# An antibody Fv against the Golgi-associated PDZ and coiled-coil motif-containing protein

## The starting interface

The starting design was an antibody Fv set against the human Golgi-associated PDZ and coiled-coil motif-containing protein. All structures and binding changes described here were predicted by computation, and none was measured.

Target sequence: HHHHHHHHHHSSGHIEGRHMENLYFQGIRKVLLLKEDHEGLGISITGGKEHGVPILISEIHPGQPADRCGGLHVGDAILAVNGVNLRDTKHKEAVTILSQQRGEIEFEVVYV

Starting design: VH: EVQLVESGGGLIQPGGSLRLSCAASGLTLDKYIMHWVRQAPGKGLEWVSVLYTNGNANYADSVKGRFTISRNNSKNTLYLQMNSLRAEDTAIYYCARRAPGGLGSWGQGTLVTVSS VL: DIQMTQSPSSVSASVGDRVTITCRASQGIYNELAWYQQKPGKAPQLLIYAASKLQSGVPPRFSGSGSGTDFTLTITSLQPEDFASYYCQQDFSSYGYTFGGGTKVEIK

Predicted starting complex, target first:
Amino acid sequence: HHHHHHHHHHSSGHIEGRHMENLYFQGIRKVLLLKEDHEGLGISITGGKEHGVPILISEIHPGQPADRCGGLHVGDAILAVNGVNLRDTKHKEAVTILSQQRGEIEFEVVYV
Amino acid sequence: EVQLVESGGGLIQPGGSLRLSCAASGLTLDKYIMHWVRQAPGKGLEWVSVLYTNGNANYADSVKGRFTISRNNSKNTLYLQMNSLRAEDTAIYYCARRAPGGLGSWGQGTLVTVSS
Amino acid sequence: DIQMTQSPSSVSASVGDRVTITCRASQGIYNELAWYQQKPGKAPQLLIYAASKLQSGVPPRFSGSGSGTDFTLTITSLQPEDFASYYCQQDFSSYGYTFGGGTKVEIK
């Protein structure tokens, strides 16, 4: 399996070892969130495949599970949730996937 | 207090099947991400599988297609169905609960021996 | 798969000694690295997560450091109960939560 992909906001070039070193400092993280069945996640999202940008957290609602977990922040891109890849999902698809999660939820996020 | 108790291990011939169980108390299994990890005698730890709360699962390449992780919510029990067993599957099998940054609660393990 | 290379495979030390164990990932994993302690005949226990954060109840003589590909676990004053095997595990890839090969710490 080979991946030589890239992040263009730093340059228009291709991804190599230099880009992997930059990712070390961009803070890709796994965050664990616990919610009760009667609760929502406590986030608002924007973006999506049809807009050419990642799924981004636009709000963290005070006192709700995302706020209580302490590891998610406005501006984080959600790359995956509970093993489901969100990198190439449309906005409505991401809303549906996120809204269906229950109990303990593993987020893979990066601050962009 | 969280307790995880594995069972179902034993001696089996190559090509056989076993189902391991992990009975949980002190937590509701369907609300937590659960893993299986194995350790061959005298060897290191090897990750085997994860079951996410949404029912999605992932497997180590060495077991993909042969092992299936699942749970029964009414029995609060996690399972590992192991088919087409091989000698290299001989190990103590642990179930473990996901915690921030790692695997926080572990069972005592159950031994699977695959031998002629 | 992300390969985790752990060294040394064993170390003999005396009570009070400083013990250092290293773990190297085959690719960058940021700080998504856990350390476990396993005493003979027992299940592993989570010791450190996110490379440097101590799990609740872990004595402060344990510390972790590193990021990217190179990580270190340090025991600053070895105690008799620290005589165990130690494993690193990468927590970066959802498709393989691979462990290092382990380090056995033996008391002289």
């Amino acid at each position: 399996h080979h991946h030589h992909h890239h992040h263009h906001h730093h340059s228009s070039g291709h991804i190599e070892g230099r880009h992997m070193e930059n990712l070390y400092f961009q803070g890709i993280r796994k965050v664990l969130l616990l919610k009760e069945d009667h609760e929502g996640l406590g986030i608002s999202i924007t973006g999506g495949k049809e807009h050419g940008v990642p799924i981004l957290i636009s709000e963290i609602h005070p006192g709700q599970p995302a706020d209580r977990c302490g590891g998610l922040h406005v501006g984080d891109a959600i790359l995956a949730v509970n093993g489901v890849n969100l990198r190439d999902t449309k906005h409505k698809e991401a809303v549906t996937i996120l809204s269906q999660q229950r109990g303990e939820i593993e987020f893979e996020v990066v601050y962009v | 207090e969280v307790q995880l108790v594995e069972s179902g291990g034993g001696l089996i011939q190559p090509g056989g099947s076993l189902r391991l169980s992990c009975a949980a108390s002190g937590l509701t299994l369907d609300k937590y991400i659960m893993h299986w990890v194995r350790q061959a005698p005298g060897k290191g730890l090897e990750w085997v599988s994860v079951l996410y709360t949404n029912g999605n699962a992932n497997y180590a390449d060495s077991v993909k297609g042969r092992f299936t992780i699942s749970r029964n919510n009414s029995k609060n029990t996690l399972y590992l169905q192991m088919n087409s067993l091989r000698a290299e599957d001989t190990a103590i099998y642990y179930c473990a609960r996901r915690a921030p940054g790692g695997l926080g609660s572990w069972g005592q393990g159950t031994l699977v021996t695959v031998s002629s | 798969d992300i390969q985790m290379t752990q060294s040394p495979s064993s170390v003999s030390a005396s009570v009070g000694d400083r013990v250092t164990i290293t773990c190297r990932a085959s690719q960058g994993i940021y700080n998504e690295l856990a350390w476990y302690q396993q005493k003979p005949g027992k299940a592993p226990q989570l010791l450190i997560y996110a490379a440097s954060k101590l799990q609740s109840g872990v004595p402060p003589r344990f510390s972790g450091s590193g990021s990217g590909t190179d990580f270190t676990l340090t025991i600053t004053s070895l105690q008799p109960e620290d005589f165990a095997s130690y494993y690193c595990q990468q927590d970066f890839s959802s498709y393989g939560y691979t462990f290092g090969g382990g380090t056995k710490v033996e008391i002289k």

Residues are numbered sequentially along each chain, without an antibody numbering scheme.

The heavy chain lay along the target strand carrying E104 and E106, which formed salt bridges with heavy-chain R97 and R98, respectively. CDR-H1 paired with the backbone of target E104 and made salt bridges to D37 and R102. CDR-H2 covered the target loop at N82 and G83, while CDR-H3 rested on L32. Light-chain CDR-L3 supplied hydrogen bonds to target K30 and E106.

Each mutant was built on the working design, the best found up to that point, and compared with it.

## The loops facing the target's strands

The first mutant was heavy-chain K31H+Y52Q. K31 had formed a salt bridge with target D37 and a backbone hydrogen bond with E104, though it lay near the like-charged R102. Y52 had covered target N82, G83 and E106. For this binder, the pair was predicted to hinder binding severely. No reliable bound arrangement emerged. Losing a positive charge or an aromatic surface could each explain this, and the two effects could not be separated.

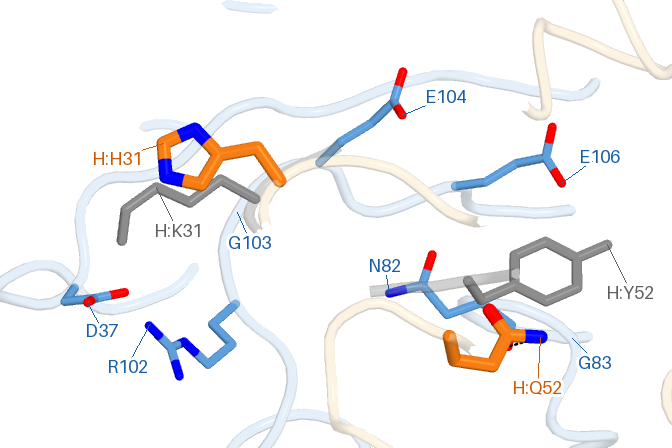
Heavy-chain K31H+Y52Q near target D37, N82, E104 and E106, with old side chains in gray, new ones in orange and target residues in blue. Throughout, dashed lines are the polar contacts of just the one model drawn; the description keeps to bonds found in a majority of the models.

Light-chain D91W replaced a CDR-L3 aspartate that only grazed target K30. Relative to the working design, predicted binding improved. The tryptophan also made only marginal contact with K30, so direct contacts did not explain the gain, although the larger ring may have supported the loop. D91W was carried forward.

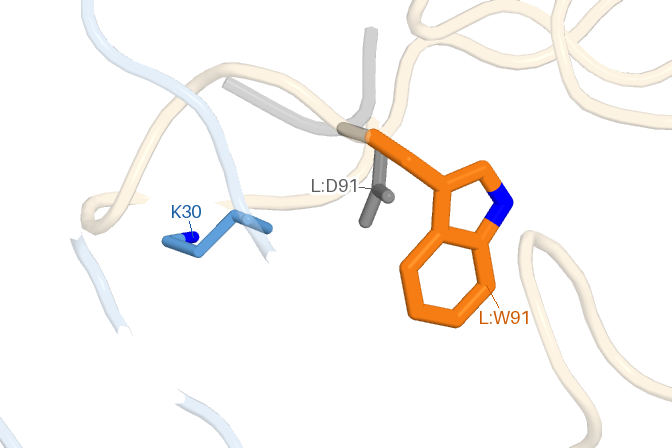
Light-chain D91W beside target K30.

Heavy-chain I33F altered a CDR-H1 residue that lay against target E104 and hydrogen-bonded to it through its own backbone. The mutant was expected to bind far less avidly than the working design. It could not be placed on the target with confidence, suggesting that a rigid phenyl ring was too bulky for this closely fitted position.

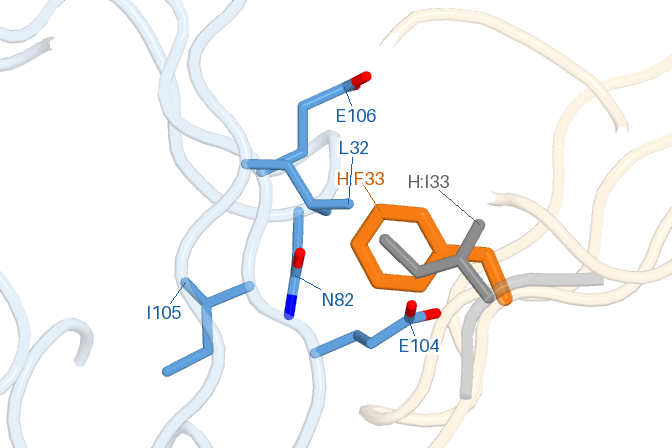
Heavy-chain I33F with target L32, N82, E104 and E106.

Heavy-chain P100G changed the CDR-H3 proline resting on target L32. The mutation hindered modelled binding. Glycine scarcely reached L32, and a new contact between light-chain Y30 and target G27 did not compensate. Proline probably offered both a nonpolar surface for the leucine and a stiffer loop.

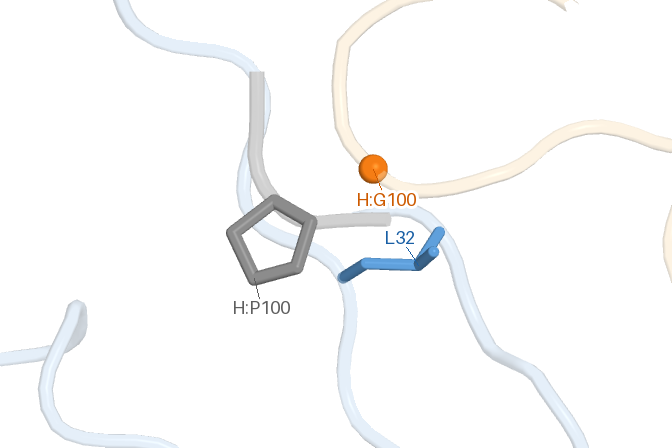
Heavy-chain P100G beside target L32.

Heavy-chain Y32R+T53V changed two residues that both leaned on target E104. T53 had also hydrogen-bonded to the target's N82 and to its backbone at R102 and E104. Predicted binding improved over the working design. R32 kept the contact with E104 and added a salt bridge, while V53 gave up the hydrogen bonds and settled against R102 and E104. Heavy-chain K31 and R98 gained contacts with target G103 and E106, respectively. The added charge pair is a plausible cause, but neither mutation was tested alone. Both joined the working design.

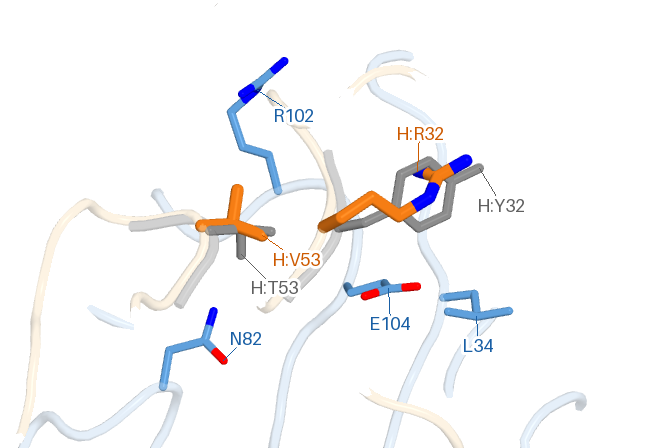
Heavy-chain Y32R+T53V with target N82, R102 and E104.

## The CDR-H2 tip and the light-chain edge

Heavy-chain N54L replaced an asparagine that hydrogen-bonded to target Q101 and the backbone of N82. The mutant was expected to bind about as well as the working design. Leucine lay against target Q100, Q101 and R102, and heavy-chain N56 lost its hydrogen bond to the target's G83 backbone. Nonpolar contact from a side chain of similar shape apparently offset the missing bonds. N54 was retained.

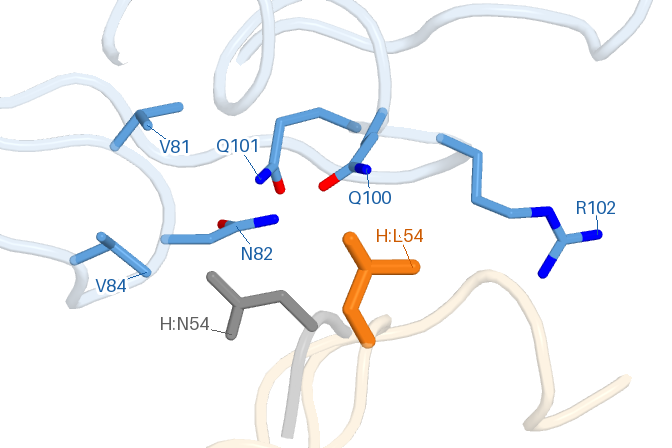
Heavy-chain N54L among target N82, Q100, Q101 and R102.

Light-chain Y30Q altered a CDR-L1 tyrosine lying against target G27 and R29. For this binder, the mutation was predicted to hinder binding. Glutamine reached the same residues, but light-chain E32 lost contact with target R29, and heavy-chain R98 lay less closely against target E106. A flat aromatic ring may have seated this edge better than a flexible amide.

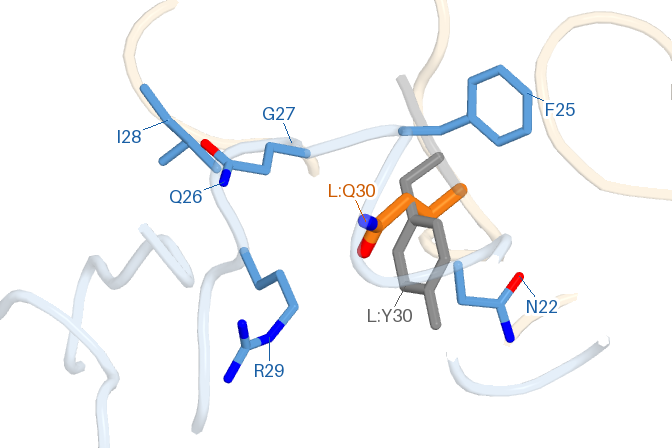
Light-chain Y30Q near target F25, G27 and R29.

Heavy-chain N54M again replaced the asparagine bonded to target N82 and Q101. Relative to the working design, computed binding deteriorated. Methionine lay against target R102 alone, and the salt bridge from heavy-chain D30 to that arginine disappeared. Since leucine had been tolerated, methionine's length was a likelier problem than its nonpolar character.

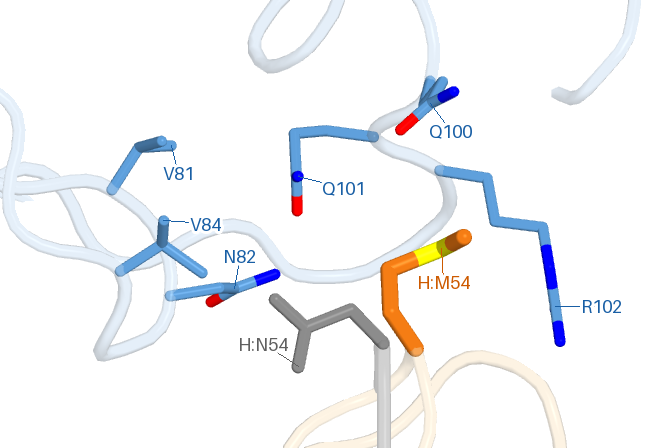
Heavy-chain N54M with target N82, Q101 and R102.

In light-chain E32Y+F92I, the original glutamate had touched target R29 and the phenylalanine had touched I28. The mutant was predicted to bind much less avidly than the working design. Both contacts survived, and I92 also reached R29, although heavy-chain N54 lost its bond to target Q101. These small shifts did not account for so large a decline. Removing an acid from beside the target's R29 and K30 may have contributed, as may the loss of the ring at position 92.

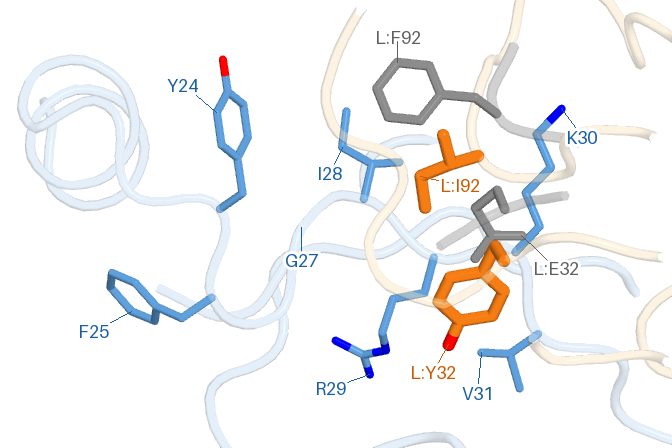
Light-chain E32Y+F92I along target I28, R29 and K30.

## Around target G83 and E108

Heavy-chain N58F changed a CDR-H2 residue that had no persistent contact with the target. The mutation helped predicted binding. The new ring lay on target G83, as did light-chain Y95. Glycine has no side chain and leaves the backbone exposed, which probably suited these flat rings. The gain came despite lost hydrogen bonds from heavy-chain N56 to target G83 and from light-chain Y97 to target E106. N58F was carried forward.

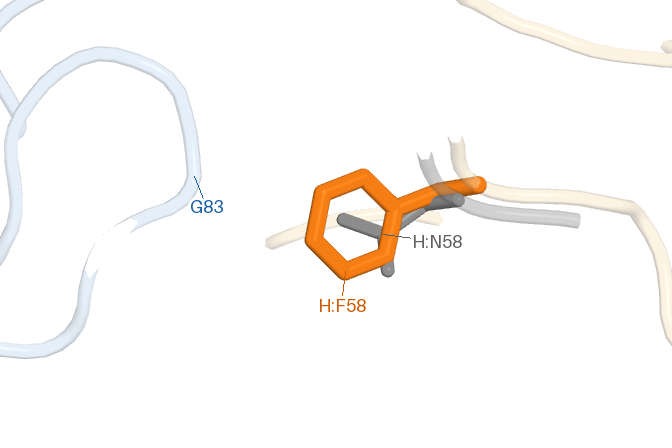
Heavy-chain N58F beside target G83.

Light-chain S94N replaced a CDR-L3 serine that hydrogen-bonded to target E108 and, through its backbone, to K30. Modelled binding remained essentially unchanged. Asparagine bonded to the same partners, suggesting that either small polar residue could serve. The working design kept S94.

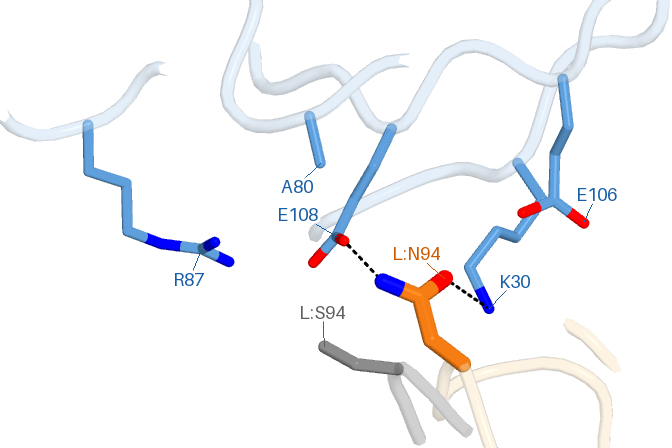
Light-chain S94N with target K30 and E108.

Heavy-chain N54Q lengthened the amide side chain that bonded to target N82 and Q101. The mutant was expected to bind less avidly than the working design. Glutamine hydrogen-bonded to target N82 and the R102 backbone and still touched Q101, but light-chain Y95 left target G83. As with methionine, the extra reach seemed to fit poorly, even though hydrogen bonds still formed.

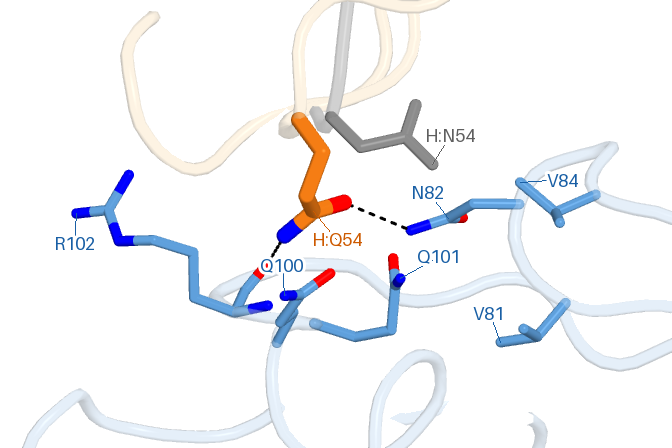
Heavy-chain N54Q among target N82, Q101 and R102.

## Around target N82 and L32

Heavy-chain Y52H+N56S altered two CDR-H2 residues. Y52 had rested on target N82 and E106 and hydrogen-bonded to E106, while N56 had bonded to the N82 backbone. Together, the mutations greatly hindered predicted binding. H52 touched both of the tyrosine's partners, but its hydrogen bond went to N82 instead of E106. S56 only brushed target N82 and V84, and light-chain Y95 lost contact with G83. The shorter side chains probably loosened the hold on this loop, though their separate shares were unknown.

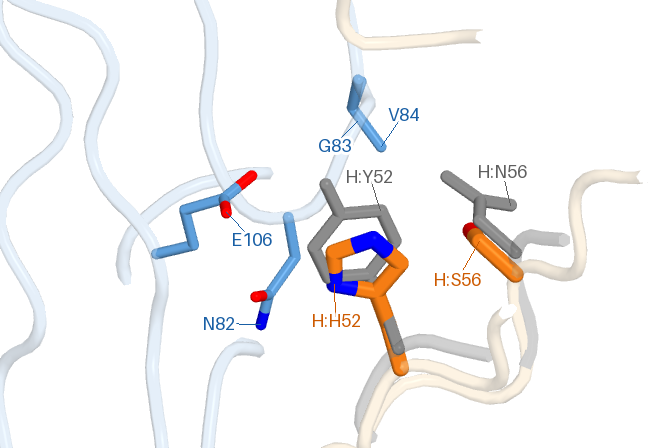
Heavy-chain Y52H+N56S with target N82, G83, V84 and E106.

Heavy-chain N54H put a ring in place of the amide bonded to target N82 and Q101. Relative to the working design, computed binding deteriorated sharply. Histidine bonded to the target's Q100 backbone and lay against Q100, Q101 and R102. Heavy-chain K31 lost a salt bridge to target E36, and light-chain Y95 again left G83. Taken with the leucine, methionine and glutamine mutants, this suggested that size and shape mattered more than polarity at position 54.

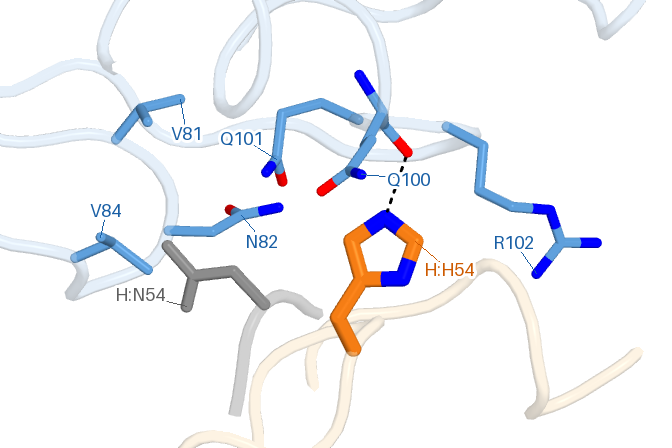
Heavy-chain N54H among target N82, Q100, Q101 and R102.

Heavy-chain A99G+light-chain E32S changed a residue in each chain. A99 had only skimmed target L32, whereas E32 had touched R29 and hydrogen-bonded to the K30 backbone. The mutant was predicted to bind less avidly than the working design. G99 stayed at the margin of L32, and S32 merely grazed target I28. Heavy-chain P100 lost contact with L32, and light-chain S93 and S94 lost hydrogen bonds to target K30 and E108, respectively. A more flexible CDR-H3, the missing glutamate, or both could have been responsible.

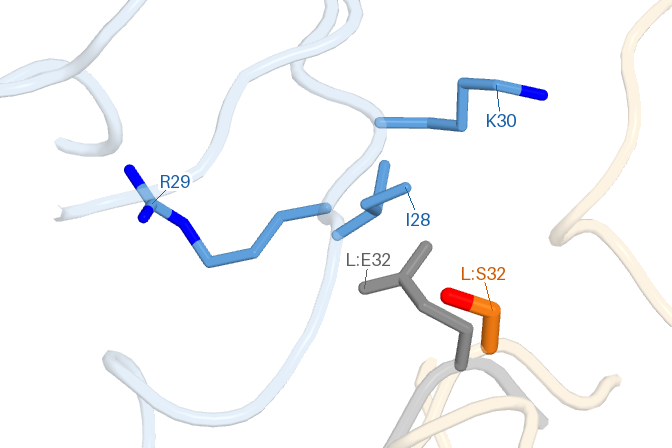
Light-chain E32S beside target I28, R29 and K30.

## The assembled interface

The best design overall combined heavy-chain Y32R+T53V+N58F with light-chain D91W. It was predicted to bind far better than the starting design, and its interface was modelled with confidence.

Final design: VH: EVQLVESGGGLIQPGGSLRLSCAASGLTLDKRIMHWVRQAPGKGLEWVSVLYVNGNAFYADSVKGRFTISRNNSKNTLYLQMNSLRAEDTAIYYCARRAPGGLGSWGQGTLVTVSS VL: DIQMTQSPSSVSASVGDRVTITCRASQGIYNELAWYQQKPGKAPQLLIYAASKLQSGVPPRFSGSGSGTDFTLTITSLQPEDFASYYCQQWFSSYGYTFGGGTKVEIK

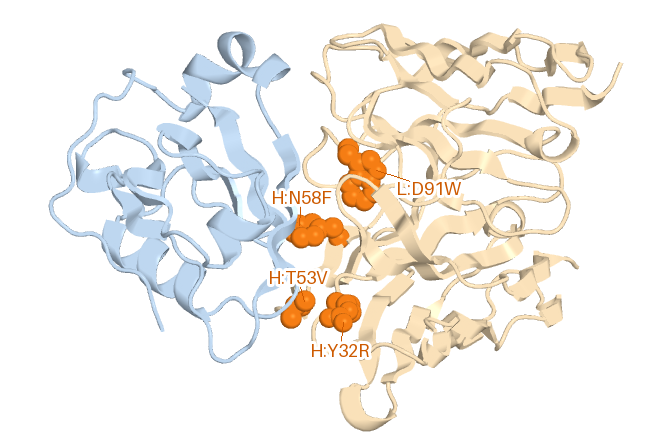
The final complex, with the target in pale blue, the binder in pale orange and the side chains that differ from the start as orange spheres.

The predictions favored positive charge facing the target's acidic residues: heavy-chain R32 and R97 at E104, R98 at E106, and K31 at E36 and D37. Heavy-chain D30 supplied the opposite charge for target R102. Beside E104, the best design used the branched nonpolar residues I33 and V53 of the heavy chain, although valine's own contribution was never isolated.

At the target's N82 and G83 loop, the favored arrangement had aromatic rings at heavy-chain positions 52 and 58, with light-chain Y95 alongside. Heavy-chain position 54 suited a compact side chain, either asparagine or leucine, and heavy-chain P100 suited target L32.

Along target I28 to K30, the predictions favored light-chain Y30 and W91, with serine or asparagine at position 94 reaching E108. Light-chain E32 and F92 appeared worth keeping, though they were changed only in double mutants. Part of this edge rested on target F25 and Q26, which appear to belong to the construct's purification tag, so those contacts might not carry over to the native protein.

The changes the predictions disfavored were a bulky ring at heavy-chain position 33, a longer side chain or histidine at 54, glycine at 100, and glutamine at light-chain position 30. Both double mutants that replaced heavy-chain Y52 also fared very poorly.